Student: The target is the phosphocarrier protein HPr: MASKTITMTNPTGLHTRPGGVFVAKAKEFESKVEVENEGKKVNGKSLLKLLSIGIKNGSEVTVHAEGPDADQAVEVLGELLATIRD

The starting antibody Fv is: VH: EVQLVQSGAEVKKPGASVKVSCKASGYNFAMLDIHWVRQAPGQGLEWIGGIMPLLGLPKYRQKFQGRVTMTADTSTSTVYMELSSLRSEDTAVYYCARPGDDDDYYYSLDVPAVWGQGTLVTVSS VL: DVQVTQSPSSLSASVGDRVTITCRSSQSVLNESGTNLLSWYLHKPGKAPQLLIYEASNRASGVPDRFSGSGSGTDFTLTISSLQPEDFATYYCMQNLRNPLTFGQGTKVEIK

Folding the sequences together gives this model.
């Protein structure tokens, strides 16, 4: 189990399109990926669930991964969340 | 009510192309992948590929790479599957399908759960 | 590719019979989180396939409890505890651990 916490800097937070970019990237990893915001943890490969946890500008978001590529997954996906823009 | 409604049956000659549509309703079209699966007469089910509609990102089974194109039109909530260079063995019923929601414990979003009615494509000389 | 193979290819049964269908995968379909990514479908001529079981043992919404799935790794079983008239169909297992998604060749359950 690996995890990485980042601060969301996209002014509009994680909306449908940047959420879709995250989900597409998350699906490249074999590991189980979960995203946590404000104590709510959801499947990071599900766009519907990802949008349901209300990630906004300034949110402290944690990426969790479990599997053979978990360390790489949290690093790549964490960096993606920290730098993603509309 | 969630529905996937496909275009009607097609008859094609070898070497032609066919484009099958799948119109989604009753859910947010952009949120879930659409898979394409076919069944030739007397055969089992065969996965062709899928598409993430939001970004238009397809994945194809290798045997179809180069002959299949999947696209999505979010303005009409419709995905398309086009198969070119048709052969007689491409005669089949073609289905589109989407996965269930996470609340139904479909842990992987690659489990087709809601299916279109099917589109018969006949390739005859 | 992960291959899945069903047994038997067909069987004849009567209403009320207990029916068992097996599925064997060419490699384990158990993922890193301990979940078996193996599903079962029912398919009747002229109708779309219907998901019965996902993750080896979970019934899909609306599926009667006479359908149950079991197994782990490479060996899986679908059981129909008391066959009903509407259960005469072809059944498929499917793995989704790795692309391409692959289906078994099918098991046709016919009226004796």
């Amino acid at each position: 189990m690996a995890s990485k916490t980042i601060t969301m800097t996209n002014p509009t937070g994680l909306h449908t399109r940047p959420g879709g970019v995250f989900v597409a990237k998350a699906k490249e990893f074999e590991s189980k990926v979960e995203v946590e915001n404000e104590g709510k943890k959801v499947n990071g490969k599900s766009l519907l669930k990802l949008l349901s946890i209300g990630i906004k500008n300034g949110s402290e978001v944690t990426v969790h991964a479990e599997g053979p590529d978990a360390d790489q997954a949290v690093e790549v996906l964490g960096e993606l969340l920290a730098t993603i823009r509309d | 009510e969630v529905q996937l409604v496909q275009s009607g049956a097609e008859v094609k000659k070898p070497g032609a192309s066919v484009k099958v549509s799948c119109k989604a309703s009753g859910y947010n079209f952009a949120m879930l992948d659409i898979h394409w699966v076919r069944q030739a007469p007397g055969q089992g089910l065969e996965w062709i590929g899928g598409i993430m509609p939001l970004l238009g990102l397809p994945k194809y089974r290798q045997k179809f790479q180069g002959r299949v194109t999947m696209t999505a039109d979010t303005s009409t909530s419709t995905v398309y599957m086009e198969l070119s260079s048709l052969r007689s063995e491409d005669t089949a019923v073609y289905y589109c399908a989407r996965p269930g929601d996470d609340d139904d414990y479909y842990y992987s979003l690659d489990v087709p759960a809601v299916w279109g009615q099917g589109t018969l494509v006949t390739v005859s000389s | 590719d992960v291959q899945v193979t069903q047994s038997p290819s067909s069987l004849s049964a009567s209403v009320g019979d207990r029916v068992t269908i097996t599925c064997r995968s060419s490699q384990s379909v158990l993922n890193e989180s301990g979940t078996n990514l193996l599903s079962w479908y029912l398919h009747k001529p002229g109708k779309a396939p219907q998901l019965l079981i996902y993750e080896a043992s979970n019934r899909a919404s609306g599926v009667p409890d006479r359908f149950s799935g079991s197994g782990s790794g490479t060996d899986f079983t679908l059981t129909i505890s008391s066959l009903q008239p509407e259960d005469f169909a072809t059944y498929y297992c499917m793995q989704n651990l790795r692309n391409p998604l692959t289906f078994g060749q099918g098991t046709k359950v016919e009226i004796k």

All structures and binding effects discussed here come from a prediction model, not from laboratory measurement.

With each chain numbered sequentially, does VH D33Q/L109S sacrifice binding strength?

Tutor: Yes, predicted strength falls sharply. In the starting design, our template, VH D33 in CDR-H1 forms a salt bridge with target K27, and VH L109 in CDR-H3 rests against target S46. Glutamine removes the charge and serine most of the nonpolar bulk. Either could matter, but the mutant cannot be placed reliably on HPr. The template stays.

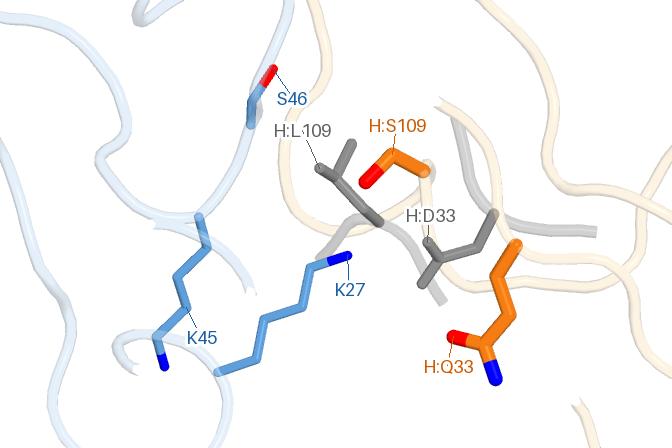
VH D33Q/L109S beside target K27, K45 and S46, with old side chains gray, new ones orange and target residues blue. Throughout, dashed lines are the polar contacts of just the one model drawn; only those that persist from model to model count as bonds in the text.

Student: Tell me whether the VH D33Q/D102H mutant gains or loses affinity.

Tutor: It loses predicted affinity, and its binding position is uncertain. VH D102 in CDR-H3 has no consistent target contact in the template, so the likelier cause is again the missing negative charge opposite target K27.

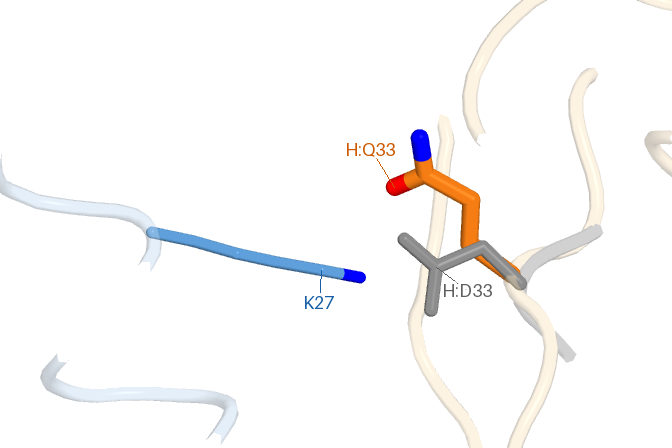
VH D33Q near target K27, overlaid on the template's pose.

Student: What does VH L54P/L109Y do to affinity?

Tutor: It lowers it in the prediction. The template's VH L54 in CDR-H2 lies against target T16, and VH L109 against target S46. Proline may distort its loop and tyrosine may crowd its site, but without a trustworthy pose these remain guesses.

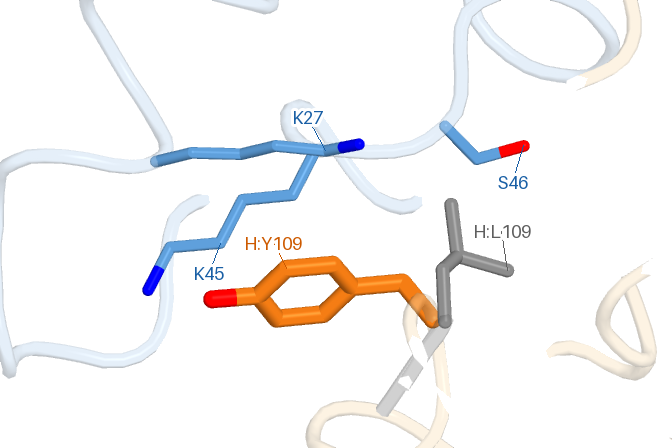
VH L109Y with target K27, K45 and S46.

Student: Does VH L55W/K59Q sacrifice binding strength?

Tutor: Yes, a great deal of modelled strength. Both positions are in CDR-H2, where VH L55 meets target V21 and VH K59 only grazes target K27. Tryptophan may be too bulky against that helix, though the mutant has no dependable placement and the edits are not tried separately.

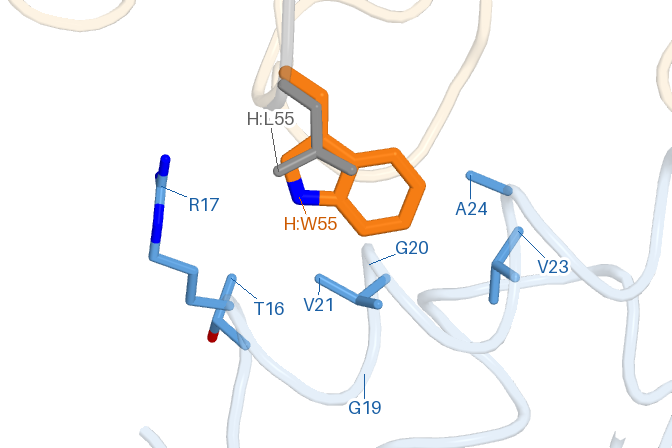
VH L55W overlaid on the template's pose, near target R17, G20, V21 and A24.

Student: Does the VH A30G/L109T mutant gain or lose affinity?

Tutor: It is predicted to lose affinity, with no clear binding arrangement. In the template, VH A30 in CDR-H1 just brushes target L47. Glycine could loosen that loop, while threonine may cover target S46 less well than leucine does. The starting design remains the template.

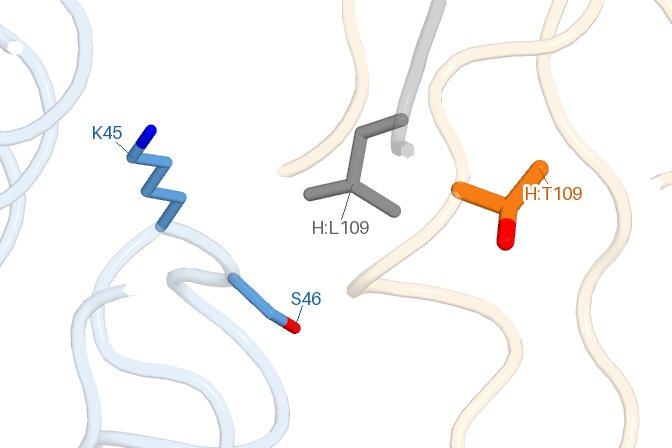
VH L109T overlaid on the template's pose, beside target K45 and S46.

Student: What does VH M31F/M52F do to affinity?

Tutor: It raises predicted affinity, and this mutant becomes the template. VH F31 in CDR-H1 keeps methionine's contacts with target L47, L48 and L51 and adds T16. VH F52 in CDR-H2 still covers target G20 and A24 but gives up V23, while VH L55 now reaches target R17. Rigid rings plausibly suit both the leucine patch and the flat helical surface left by glycine and alanine, though neither edit can take sole credit.

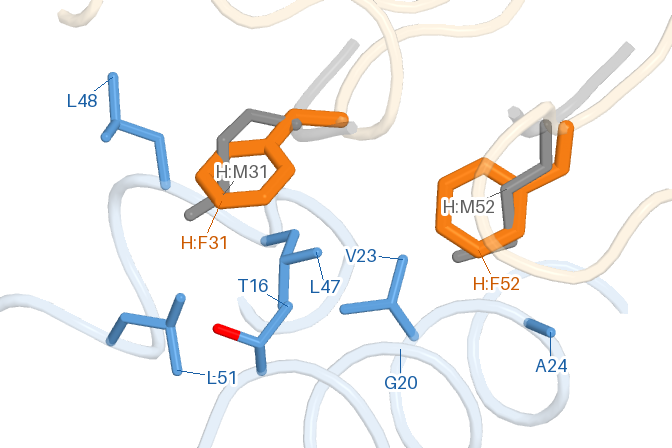
VH M31F/M52F with target T16, G20, V23, A24, L47, L48 and L51.

Student: Does VH F52T/D103Q sacrifice binding strength?

Tutor: Yes, computed strength drops steeply, and no reliable pose emerges. Threonine is probably too small and polar to replace the ring over target G20 and A24. VH D103 in CDR-H3 only skims target K49 in this template, but removing its charge may also cost some attraction.

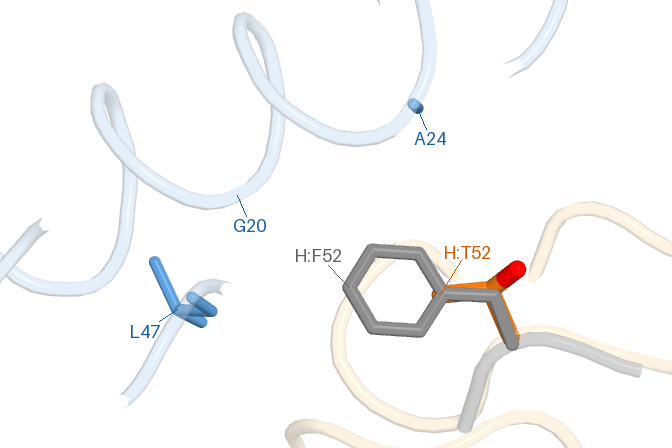
VH F52T with target G20, A24 and L47.

Student: Tell me whether VH Y106R with VL S33T gains or loses affinity.

Tutor: It loses modelled affinity. VH Y106 in CDR-H3 lies against target K32 and N43, hydrogen-bonds to the target's V33 backbone, and bonds to N43 through its own backbone. Arginine keeps only a faint touch on N43, and its positive charge may be unwelcome beside K32. VL T33 in CDR-L1 sits more snugly on target K32 and E66 than serine does, and VH Y105 picks up target N43, but these apparently do not compensate.

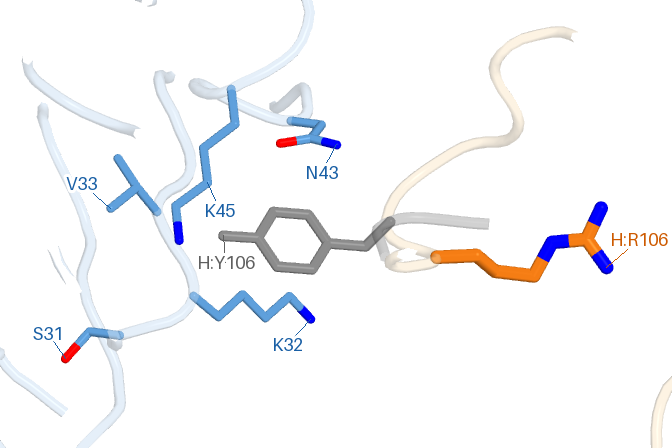
VH Y106R with target K32, V33 and N43.

Student: What does VH Y107D with VL E32W do to affinity?

Tutor: It raises computed affinity, so both edits enter the template. In CDR-H3, VH D107 gives up tyrosine's contact with target K32. In CDR-L1, VL W32 loses glutamate's hydrogen bond to the target's G67 backbone but still covers G67 and P68. A broad ring may suit that loop better than an acid close to target E66, although the contacts alone do not explain the gain or say which edit supplies it.

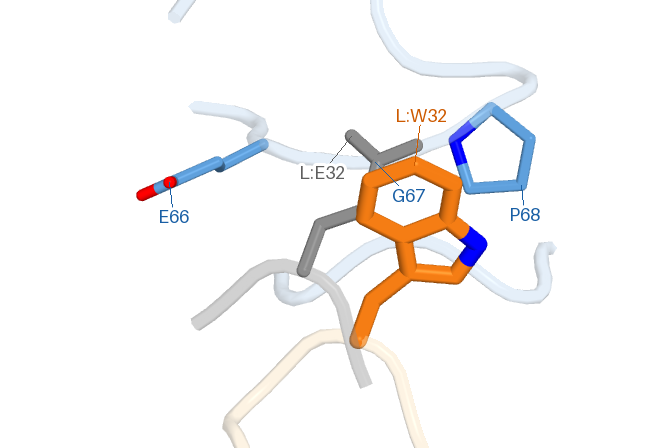
VL E32W with target E66, G67 and P68.

Student: Does VH D33N/F52I sacrifice binding strength?

Tutor: Yes, the predicted loss is large. Neutral VH N33 loses the salt bridge to target K27, and VH I52 holds target A24 but not G20. VH F31 also loses target L51, and VH L55 trades target R17 for A24. This fits a need for the acid, the flat ring, or both.

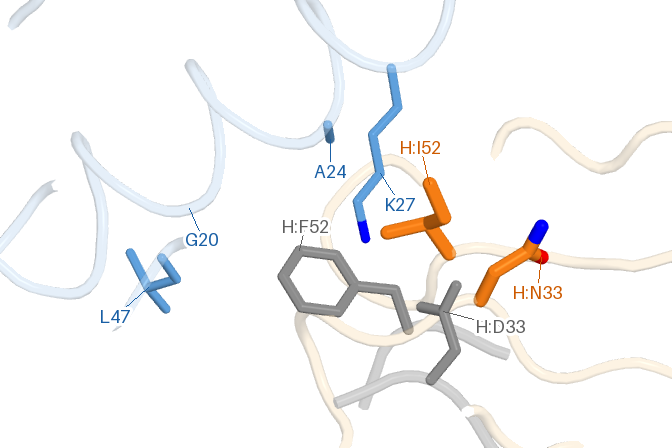
VH D33N/F52I with target G20, A24, K27 and L47.

Student: Does VH F31Y with VL S33E gain or lose affinity?

Tutor: Neither; expected affinity is about the same, and the template stays. VH Y31 keeps target L47, L48 and L51 but loses T16. VL E33, like serine, only brushes target K32, while VL W32 adds contacts with target S31 and E66 and a hydrogen bond to the E30 backbone. The leucine patch seems to tolerate the added hydroxyl.

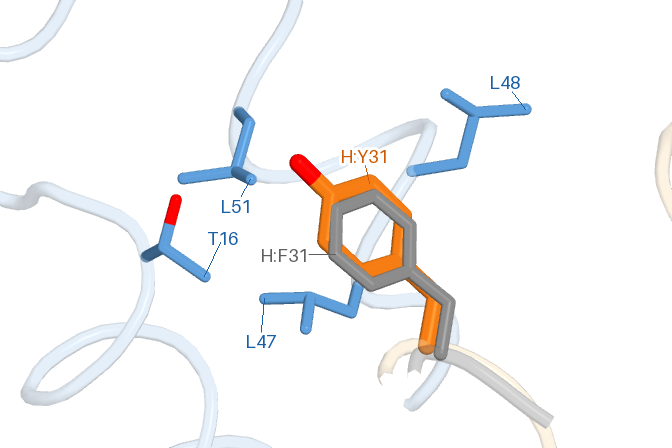
VH F31Y with target T16, L47, L48 and L51.

Student: What does VH N28L/L55R do to affinity?

Tutor: It lowers predicted affinity greatly. VH position 28 in CDR-H1 hardly reaches target L48 either way. VH R55 lies across target G20, V21 and A24, whereas leucine meets R17 and V21. VH F52 shifts from target G20 to V23, and VH D102 loses the hydrogen bond it makes to target S46 in this template. A long, charged side chain probably suits this nonpolar helix face poorly and may displace the neighbouring ring.

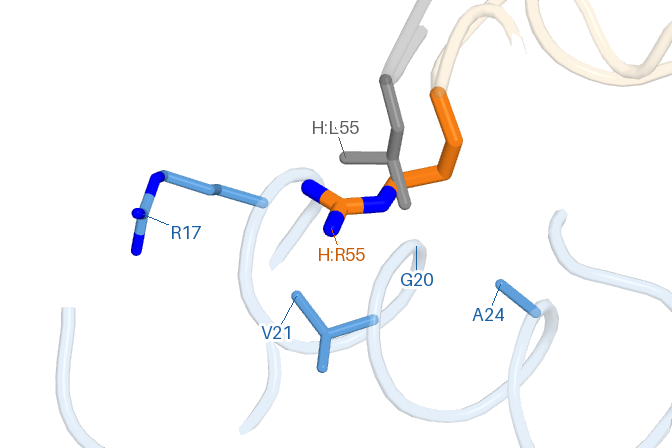
VH L55R with target R17, G20, V21 and A24.

Student: Does VH F31I/D102T sacrifice binding strength?

Tutor: No, modelled strength is roughly preserved, though the edits are not kept. VH I31 retains target L47 and L48 but not T16 or L51. VH T102 lacks the hydrogen bond to target S46, and VH L55 loses target R17. Hydrophobic cover of target L47 and L48 may be enough, and that hydrogen bond looks dispensable.

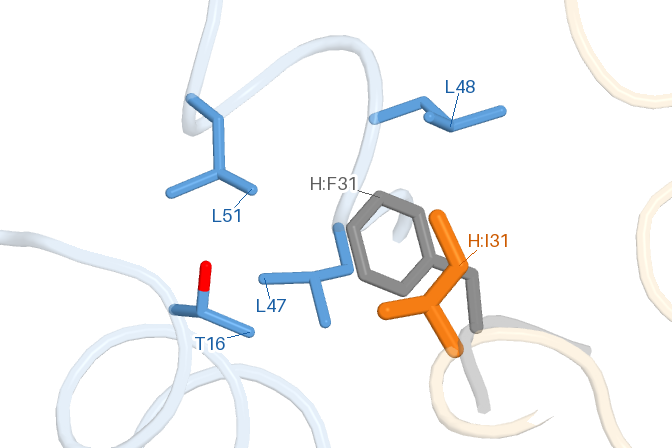
VH F31I with target T16, L47, L48 and L51.

Student: Tell me whether the VH D102Y/Y106T mutant gains or loses affinity.

Tutor: Neither; computed affinity is essentially unchanged, so the template stands. VH Y102 exchanges the bond to target S46 for a glancing contact with K49. VH T106 loses the ring's packing against target K32 and N43 but hydrogen-bonds to N43 through its backbone. The ring thus seems replaceable, and the earlier loss with arginine may owe more to charge or to its partner edit.

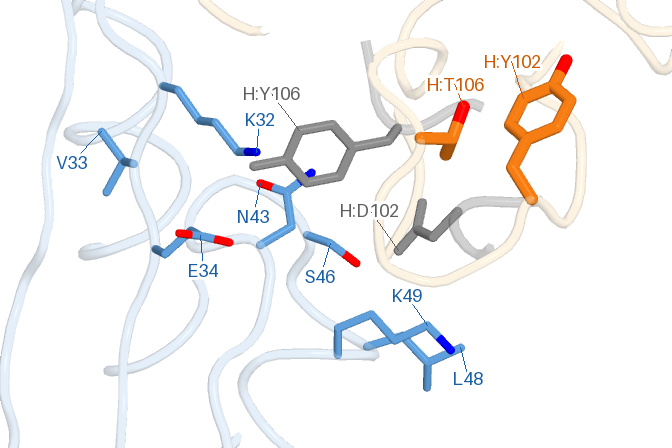
VH D102Y/Y106T with target K32, N43, S46 and K49.

Student: What does VH D107Y with VL N96H do to affinity?

Tutor: It raises predicted affinity greatly, and the mutant becomes the template, restoring tyrosine at VH 107. Neither that position nor VL 96 in CDR-L3 touches HPr consistently, before or after, so direct contacts do not explain it. Elsewhere, VH Y106 regains its hydrogen bond to the target's V33 backbone, VL W32 settles against target E30 and bonds to its backbone, and VH L109 loses target K45. The edits may act by repositioning neighbouring loops.

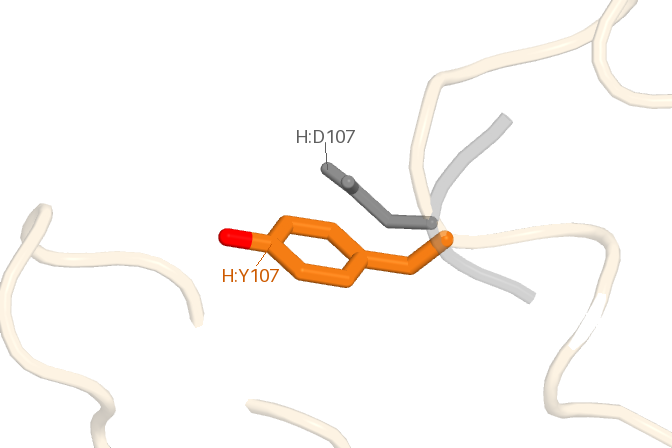
VH D107Y, with no target residue near enough to draw.

Student: Does VH F31Y/L54Y sacrifice binding strength?

Tutor: Yes, expected strength falls sharply, and the template stays. VH Y31 covers the same target leucines as phenylalanine, while VH Y54 keeps target T16 and adds R17. Since VH F31Y is tolerated in an earlier pairing, the bulkier side chain at VH 54 is the likelier cause, though its contacts show no obvious fault.

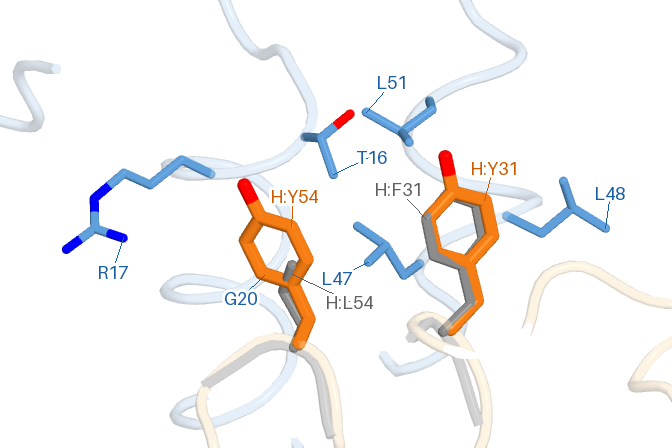
VH F31Y/L54Y with target T16, R17, L47, L48 and L51.

Student: Which design comes out best overall?

Tutor: The current template, which carries VH M31F/M52F and VL E32W/N96H. It is predicted to bind far better than the start, with a confidently modelled interface.

Its sequence is: VH: EVQLVQSGAEVKKPGASVKVSCKASGYNFAFLDIHWVRQAPGQGLEWIGGIFPLLGLPKYRQKFQGRVTMTADTSTSTVYMELSSLRSEDTAVYYCARPGDDDDYYYSLDVPAVWGQGTLVTVSS VL: DVQVTQSPSSLSASVGDRVTITCRSSQSVLNWSGTNLLSWYLHKPGKAPQLLIYEASNRASGVPDRFSGSGSGTDFTLTISSLQPEDFATYYCMQHLRNPLTFGQGTKVEIK

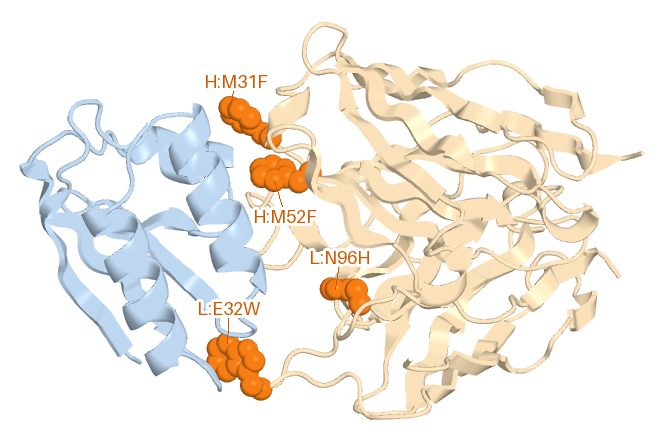
The whole final complex, with HPr pale blue, the binder pale orange and side chains that differ from the start as orange spheres.

Student: What does this target want from a binder?

Tutor: The predictions favor hydrophobic cover of its helices: phenylalanine at VH 31 on target L47, L48 and L51, with isoleucine or tyrosine apparently tolerable; a flat ring at VH 52 over target G20 and A24; and leucines at VH 54 and 55 against target T16 and V21. They also favor an acid at VH 33 opposite target K27 and leucine at VH 109 on target S46. The best design has further salt bridges from VH D103 to target K49 and from VL R98 to target E30.

At the target's E30 and G67 loops, they favor tryptophan at VL 32, accompanied by VH Y107 and VL H96, which may help indirectly. VH 102 and 106 appear more forgiving.

They disfavor neutralizing VH 33, shrinking VH 52, replacing VH L109, or putting proline or tyrosine at VH 54, tryptophan or arginine at VH 55, or arginine at VH 106. Because the edits come in pairs, each single-position preference remains an inference.